User: How does a nanobody hold a surface that mixes small greasy side chains with positive and negative charges, where each patch wants a different partner? The target here is a heme oxygenase from Burkholderiales, possibly one domain of it.
Target sequence: MTLDVLTALRAATAQRHAELDTRTPLAAPEPDLRAYRNHLQLLEAWLAPIHAWLLAAPLPHLQRRDYLSLIQSDLAHPALQGVAAAPALADAEPWPQQESEAYRWGVAYVIEGSQLGGAVLYKHLRERLAPHPLEYLRGGGNPGPRWQQFLTALRGAVVTAPQIEDACRGARQAFDSLIALLNSSSEETAGRP
Starting nanobody: QVQLQESGGGLVQAGDSLRLSCTTSGSTSNINNIGWFRQAPGEEREFGASIIKSGRRFYADSVKGRFTISRDNAKNTVYLQMNSLKAEDTAVYYCAAAKYAFTEAADRFDYWGQGTQVTVSS

Computed backbone of the complex, before any changes:
Amino acid sequence: MTLDVLTALRAATAQRHAELDTRTPLAAPEPDLRAYRNHLQLLEAWLAPIHAWLLAAPLPHLQRRDYLSLIQSDLAHPALQGVAAAPALADAEPWPQQESEAYRWGVAYVIEGSQLGGAVLYKHLRERLAPHPLEYLRGGGNPGPRWQQFLTALRGAVVTAPQIEDACRGARQAFDSLIALLNSSSEETAGRP
Amino acid sequence: QVQLQESGGGLVQAGDSLRLSCTTSGSTSNINNIGWFRQAPGEEREFGASIIKSGRRFYADSVKGRFTISRDNAKNTVYLQMNSLKAEDTAVYYCAAAKYAFTEAADRFDYWGQGTQVTVSS
């Protein structure tokens, strides 16, 4: 009767993940500080409602990092003062308050998993974007041990088929929320007359 | 099912150039990252270079400046141009493909070719 939640989450989100990997500002061939600013603005708008929502019902056995503060600190860094101002993005829609703990684990899966890609981006961007410290991408250093701790907690908390279905709903919604922000940002960038 | 076929390996002298090719076939719509790993005898596979669907390129420090990855979508082929080859570049070179764009870890690459030997004599 036991399913593997990680296998299910990867399957449920693969297409959305593939779409985001080509559309985020840092996927550009030669990203610059403007691309980083745009990337951070997107993530700030996405994470603001999620952080508030997760703080209201913290997941057990998971010590979260304050990714939103890192994003905000990087956005305020003096290295970005030469980058032309951009319109603020509206925050993503608020999250439903009455979802299960398994659903919340699915949302957290998307946030914590993104840190692995951030570490790769940090490695390749730190020289190009100097002197910006890229604290959000750098995070706390090596993401591997934290990711393994997250997976252990996730597998302990999300075990039954209904729980796994809820986690997959949460993860899909987290990706869909970010894709919706990208769609809005693309309309603004196109300069609609 | 994705299949990857490498070609272009061989024996060259230190300082020479060599171009590897990787032809892809099958259901490639979900492949966002194609690249090259290499493995010397007794060593783990080492990331070399990759190119993602958006055109962004990634290089290991050991090859940056000497190797260039490129893509020809009309031929479904990714190339690795290797210049200024050194004896330490001797390895079996594997083409690999991943669903996710931002990874250099071998266990995150879903599809692998059979490998092509590159030998650089000093």
């Amino acid at each position: 009767m036991t399913l593997d939640v990680l296998t299910a989450l990867r399957a449920a989100t693969a297409q959305r993940h593939a779409e985001l990997d080509t559309r985020t500002p840092l996927a550009a061939p030669e990203p610059d500080l403007r691309a980083y600013r745009n990337h951070l603005q997107l993530l700030e708008a996405w994470l603001a409602p999620i952080h508030a929502w997760l703080l209201a019902a913290p997941l057990p056995h998971l010590q979260r990092r304050d990714y939103l503060s890192l994003i905000q600190s990087d956005l305020a860094h003096p290295a970005l003062q030469g980058v032309a101002a951009a319109p603020a993005l509206a925050d993503a829609e608020p999250w439903p308050q009455q979802e299960s703990e398994a659903y919340r684990w699915g949302v957290a899966y998307v946030i914590e998993g993104s840190q692995l890609g951030g570490a790769v981006l940090y490695k390749h961007l730190r020289e190009r974007l100097a002197p910006h410290p890229l604290e959000y991408l750098r995070g706390g250093g090596n993401p591997g041990p934290r990711w393994q701790q997250f997976l252990t907690a996730l597998r302990g908390a999300v075990v039954t088929a209904p729980q796994i279905e809820d986690a997959c709903r949460g993860a899909r919604q987290a990706f869909d929320s970010l894709i919706a922000l990208l769609n809005s940002s693309s309309e603004e960038t196109a300069g609609r007359p | 099912q994705v299949q990857l076929q490498e070609s272009g390996g061989g024996l060259v002298q230190a300082g020479d150039s060599l171009r590897l090719s990787c032809t892809t076939s099958g259901s490639t719509s979900n492949i966002n990252n194609i690249g090259w790993f290499r493995q010397a005898p007794g060593e783990e596979r080492e990331f070399g270079a990759s190119i993602i669907k958006s055109g962004r390129r990634f290089y290991a420090d050991s090859v940056k400046g000497r190797f260039t990855i490129s893509r020809d979508n009309a031929k479904n082929t990714v190339y690795l141009q290797m210049n200024s080859l050194k004896a330490e570049d001797t390895a079996v070179y594997y083409c690999a493909a991943a669903k996710y764009a931002f990874t250099e870890a071998a266990d995150r690459f879903d599809y692998w070719g059979q490998g092509t030997q590159v030998t650089v004599s000093s």
What does the starting design place against that surface?

Reply: Every structure and ranking discussed here is computed from a predicted interface; none is measured. Numbers run sequentially along each chain.

The target offers mostly helical residues, plus a loop around Ala28, Pro29 and Pro31. In the binder's CDR3, Tyr100 lies on target His17, Ala101 makes a backbone hydrogen bond to Asp21, and Phe102 covers Asp21, Ala27, Gly117 and Leu121. Glu104 pairs with target Lys123 and hydrogen-bonds to His124. In CDR2, Ser54 bonds to the backbone of Ala27, Arg56 lies over the loop, and Phe58 covers Val120 and His124. Binder Arg108 sits awkwardly near target Arg10, positive beside positive.

User: Start with CDR2. What does Phe58→Gly do to the parent?

Reply: It ranks worse, and the starting design remains the parent. Phe58 rests on target Val120 and His124. Glycine has no side chain to cover them, which probably matters, though the model settles on no clear placement for the mutant, so its new contacts can't be read.

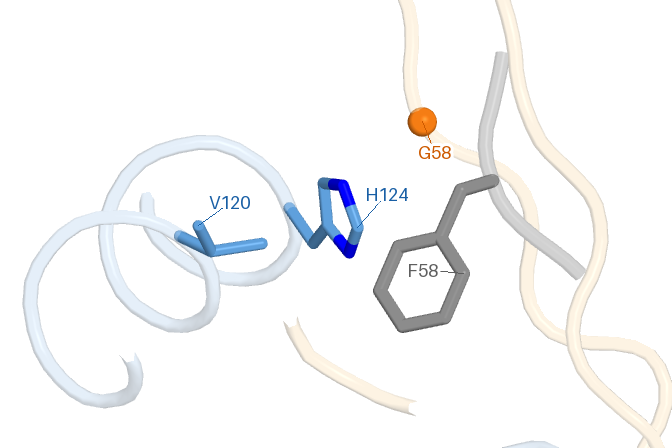
Phe58→Gly, with the old side chain in gray, the new residue in orange and target Val120 and His124 in blue. Each close-up shows one of several predicted models, with close polar atoms joined by dashes; some don't hold up in repeat predictions, and the text doesn't count them.

User: Arg108 in CDR3 faces a like charge. What about Arg108→Tyr?

Reply: The mutant ranks worse, so the parent stays. The mutation removes the positive charge near target Arg10, yet the prediction doesn't reward it. With no dependable pose for Tyr108, the contacts leave the reason open.

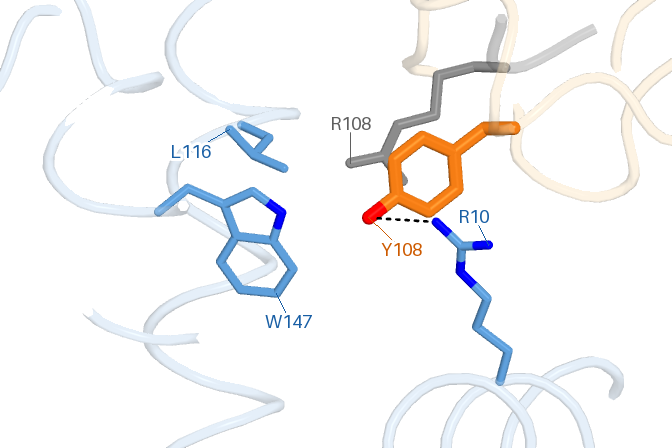
Arg108→Tyr, shown with target Arg10, Leu116 and Trp147.

User: Then a small polar residue at the same place: Arg108→Ser?

Reply: Again the design ranks worse than the parent, which is unchanged. Serine also takes away the like charge, and again the model finds no reliable placement. Whatever Arg108 contributes, its listed contact with Arg10 doesn't reveal it.

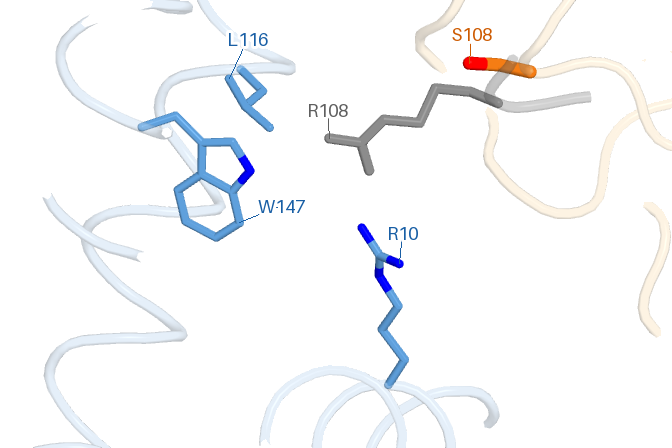
Arg108→Ser, shown with target Arg10, Leu116 and Trp147.

User: Next, a pair: Asn32→Asp in CDR1 plus Ser54→Val in CDR2?

Reply: Together they rank worse, and neither is kept. In the parent, Asn32 touches target Ala18, while Ser54 touches Ala27 and hydrogen-bonds to its backbone. Valine can't make that side-chain bond, and Asp32 brings a negative charge to the neighborhood of target Asp21. Either could hurt, but the round doesn't separate them, and the mutant's pose is unsettled.

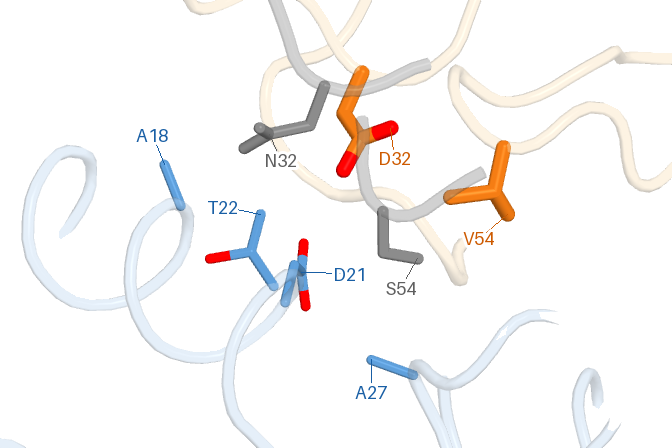
Asn32→Asp + Ser54→Val, shown with target Ala18, Asp21, Thr22 and Ala27.

User: In CDR3, what happens with Tyr100→His?

Reply: This version ranks worse; the parent holds. Tyr100 lies against target His17. Histidine has a smaller ring and lacks tyrosine's phenol group, so it is probably a poorer substitute, although no trustworthy pose shows where it goes.

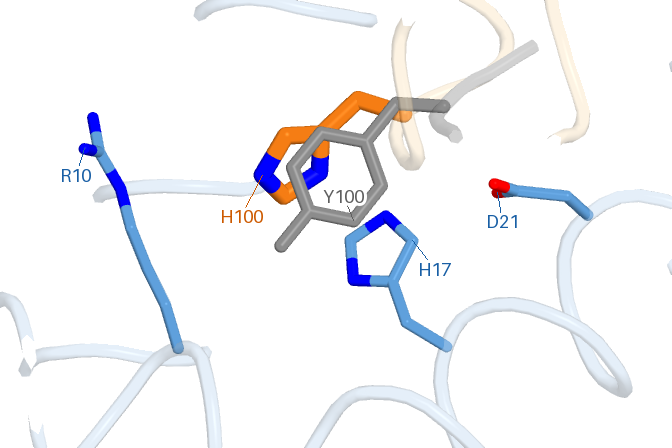
Tyr100→His, shown with target Arg10, His17 and Asp21.

User: What does shortening the acid do, with Glu104→Asp?

Reply: It ranks far better and becomes the new parent. Glu104 packs against target Val120 and His124, pairs with Lys123 and hydrogen-bonds to His124. Asp104 keeps the salt bridge, the hydrogen bond and the packing on Val120, giving up only the packing on His124. The shorter acid may simply fit better here, but the contacts alone don't account for so large a gain.

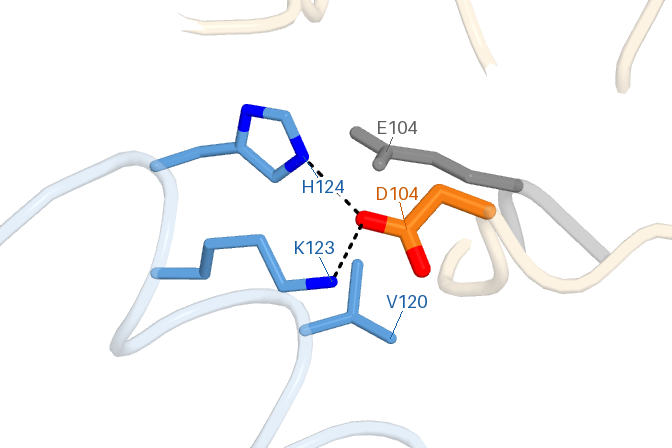
Glu104→Asp, shown with target Val120, Lys123 and His124.

User: With Asp104 in the parent, what about Tyr100→Phe, which removes only a hydroxyl?

Reply: That ranks far worse, so Tyr100 stays. Phenylalanine keeps the aromatic ring that could face target His17 but loses the polar hydroxyl. Taken with the histidine result, this suggests that both the full-sized ring and its hydroxyl matter, though the model again offers no firm pose to show how.

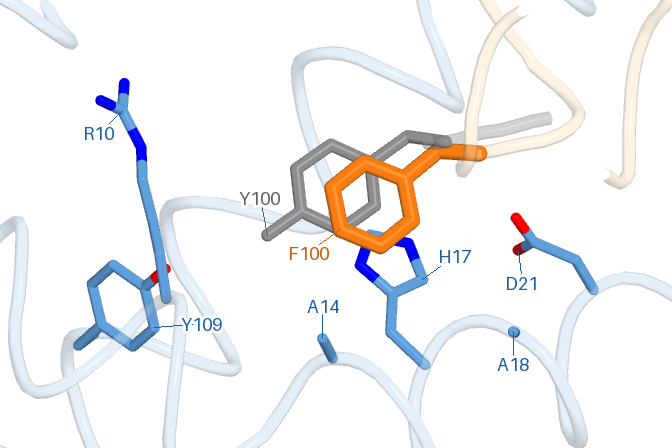
Tyr100→Phe, shown with target Arg10, Ala14, His17, Ala18, Asp21 and Tyr109.

User: Now two CDR3 mutations together, Lys99→Asp plus Thr103→Met?

Reply: The pair ranks far worse and is dropped. Lys99 only grazes target Asp21, and Thr103 only grazes Val120. Asp99 lies near both Arg10 and Asp21, while Met103 packs on Leu116. Elsewhere, binder Asp110 gains a salt bridge with Arg10 and Phe102 gains Val120, but Phe102 loses Asp21 and binder Lys64 loses its salt bridge with target Glu127. A negative charge beside Asp21 is a plausible fault, but the two mutations can't be judged apart.

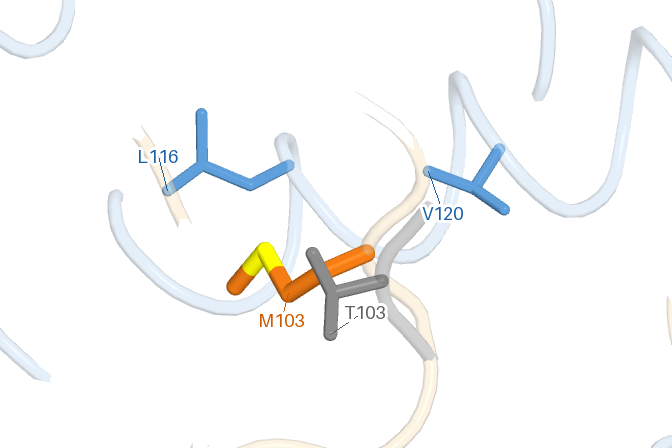
The Thr103→Met part of Lys99→Asp + Thr103→Met, shown with target Leu116 and Val120.

User: Back to CDR2: Ser54→Thr?

Reply: This one ranks better and is carried forward. Ser54 packs on target Ala27 and bonds to its backbone. Thr54 does both and also packs on Thr22. The likely benefit is threonine's extra methyl group, added without losing the hydroxyl.

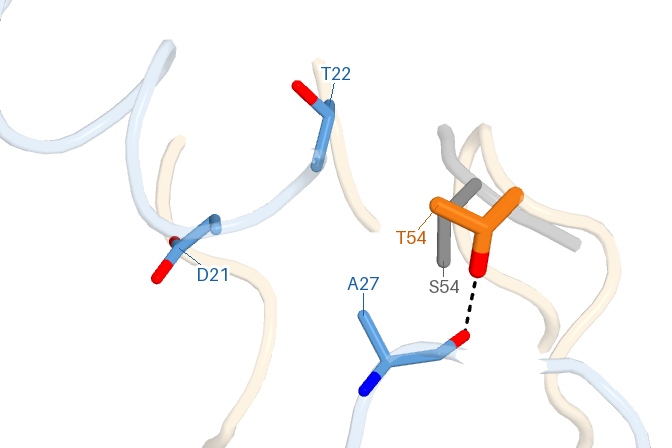
Ser54→Thr, shown with target Asp21, Thr22 and Ala27.

User: And Asp107→Glu, in CDR3?

Reply: It ranks level with the parent, which is retained. Neither acid has a steady contact with the target, and the charge is the same, so a neutral result is unsurprising.

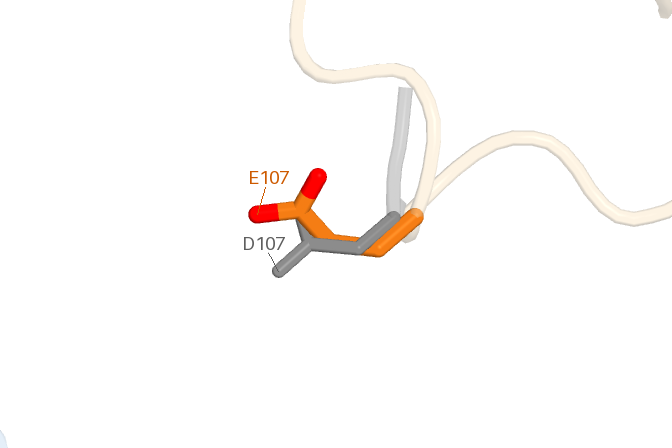
Asp107→Glu, with no target residue close enough to be drawn.

User: What about Lys53→Val in CDR2 plus Thr103→Asn in CDR3?

Reply: Together they rank far worse, and the parent is unchanged. Val53 still packs on target Thr22, as Lys53 does, and Asn103 grazes Val120 just as Thr103 does. Beyond them, Tyr100 gains Ala14 while Phe102 loses Gly117. Those small shifts don't explain so large a drop, and the round can't say which mutation is responsible.

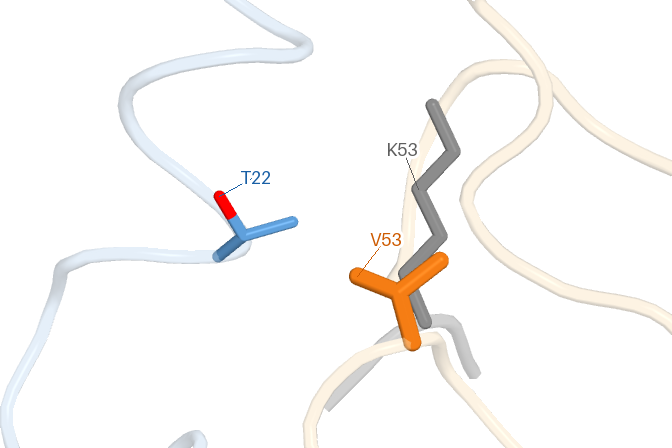
The Lys53→Val part of Lys53→Val + Thr103→Asn, shown with target Thr22.

User: Does Arg108→Asn behave differently now that the parent has changed?

Reply: No, it ranks worse, and Arg108 remains. Asn108 escapes the like charge of target Arg10 but has no steady contact of its own. Tyrosine, serine and asparagine have now all fallen short here, so relieving that apparent clash isn't enough. The contacts don't show what arginine supplies.

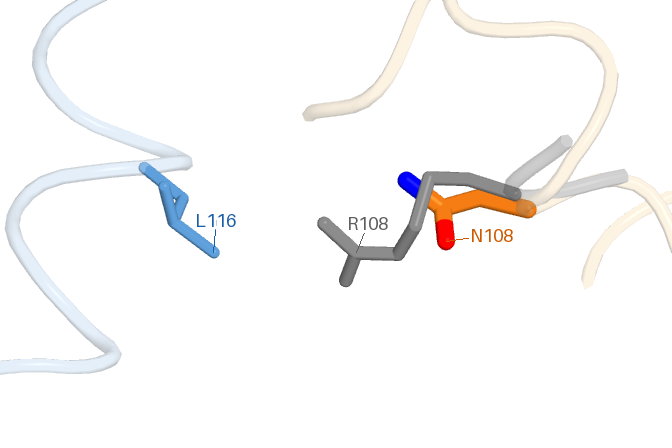
Arg108→Asn, shown with target Leu116.

User: Another pair: Asn32→Gln in CDR1 plus Arg56→Leu in CDR2?

Reply: The pair ranks better and becomes the parent. Asn32 has only light contact with target Ala18, Asp21 and Thr22, whereas Gln32 packs on Ala18. Arg56 lies over Ala27, Ala28, Pro29 and Pro31; Leu56 keeps Ala27 and Pro31. Phe58 also gains Val120 and Leu121, and framework Phe47 gains His124, while Phe102 loses Asp21. An uncharged, greasy side chain plausibly suits the alanine and proline surface, but the credit belongs to the pair.

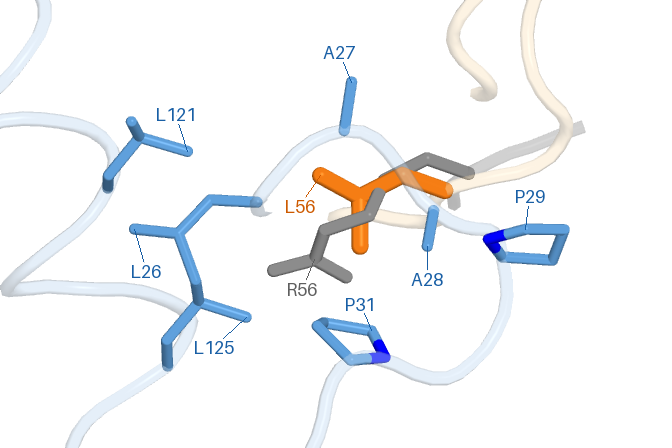
The Arg56→Leu part of Asn32→Gln + Arg56→Leu, shown with target Leu26, Ala27, Ala28, Pro29, Pro31, Leu121 and Leu125.

User: Could more bulk help in CDR3, as in Ala101→Tyr?

Reply: It ranks far worse, and Ala101 is kept. Tyr101 preserves the backbone hydrogen bond to target Asp21, adds packing on Thr22 and Ala27, and gains a hydrogen bond to Thr22. Yet Phe58 loses Val120 and Leu121. The larger side chain probably disturbs the fit elsewhere, so its local gains come at a price.

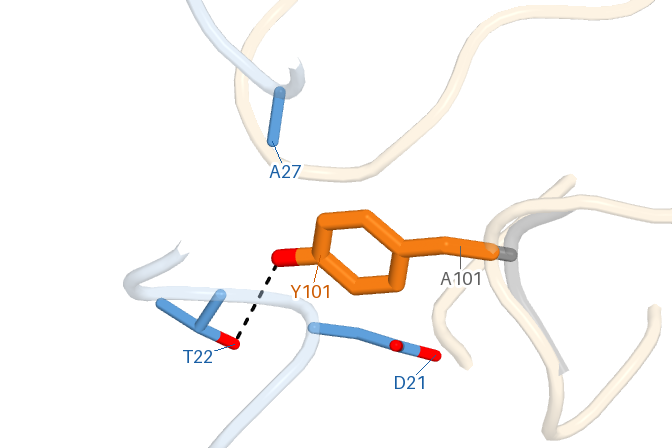
Ala101→Tyr, shown with target Asp21, Thr22 and Ala27.

User: And a charge in place of the CDR2 aromatic, Phe58→Glu?

Reply: That ranks far worse; the parent stands. Phe58 covers target Val120, Leu121 and His124, but Glu58 retains only His124. Phe47 also loses His124 and Leu56 loses Ala27, though Phe102 regains Asp21. A charged side chain is likely a poor match for Val120 and Leu121, and glycine, with no side chain, fared badly here too.

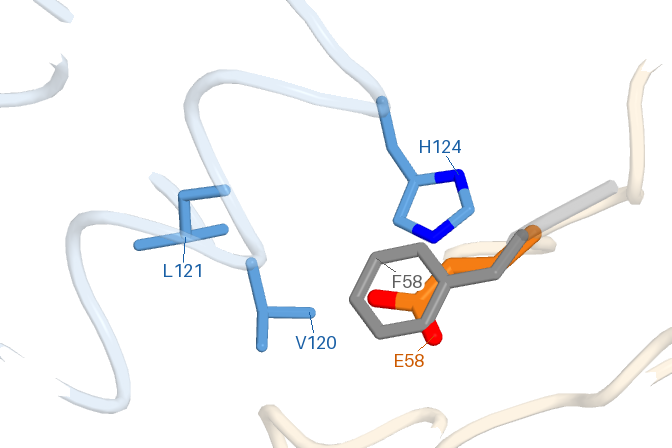
Phe58→Glu, shown with target Val120, Leu121 and His124.

User: What if the acid at 104 becomes neutral, with Asp104→Thr?

Reply: The mutant ranks worse, so Asp104 stays. Its salt bridge with target Lys123 and hydrogen bond to His124 both vanish, leaving Thr104 in slight contact with Val120 and His124. Phe47 also loses His124, and Phe58 loses Leu121. Losing the negative charge opposite Lys123 is the likeliest cause.

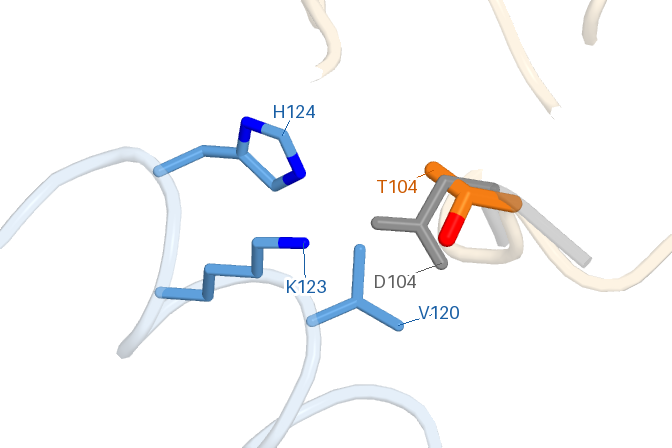
Asp104→Thr, shown with target Val120, Lys123 and His124.

User: Which design stands highest after all these rounds, and what does this target want from a binder?

Reply: The best is the parent carrying Glu104→Asp, Ser54→Thr, Asn32→Gln and Arg56→Leu, which ranks far better than the start.
Final nanobody: QVQLQESGGGLVQAGDSLRLSCTTSGSTSNIQNIGWFRQAPGEEREFGASIIKTGLRFYADSVKGRFTISRDNAKNTVYLQMNSLKAEDTAVYYCAAAKYAFTDAADRFDYWGQGTQVTVSS

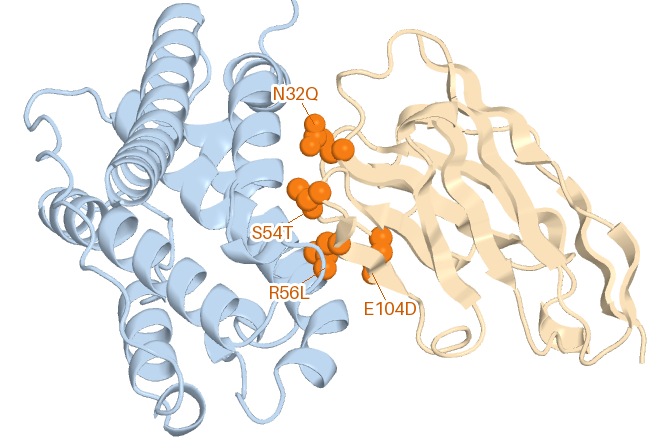
The whole final complex, with the target in pale blue, the binder in pale orange and the side chains that differ from the start as orange spheres.

The predictions favor matching each patch in kind. Opposite target Lys123 and His124, position 104 wants an acid, with aspartate preferred to glutamate and neutral threonine worse. Over Val120 and Leu121, position 58 wants a large aromatic; avoid glycine or a charge. Against His17, position 100 wants tyrosine, as neither histidine nor phenylalanine replaces it.

Beside Asp21, position 101 should stay small, since its backbone makes the hydrogen bond and tyrosine's added contacts don't pay. At Ala27, position 54 favors a small side chain with a hydroxyl, threonine over serine; valine did poorly, but only alongside Asn32→Asp. Phe102 spans Thr24, Ala27, Gly117 and Leu121 in the final model, though no round tests it.

Some lessons stay tentative. Glutamine at 32 and leucine at 56 are favored only as a pair. The losses involving positions 53, 99 and 103 also came from pairs, so they advise caution rather than name a culprit. Arginine is best kept at 108 despite nearby Arg10, for reasons the contacts don't show, while position 107 accepts either acid.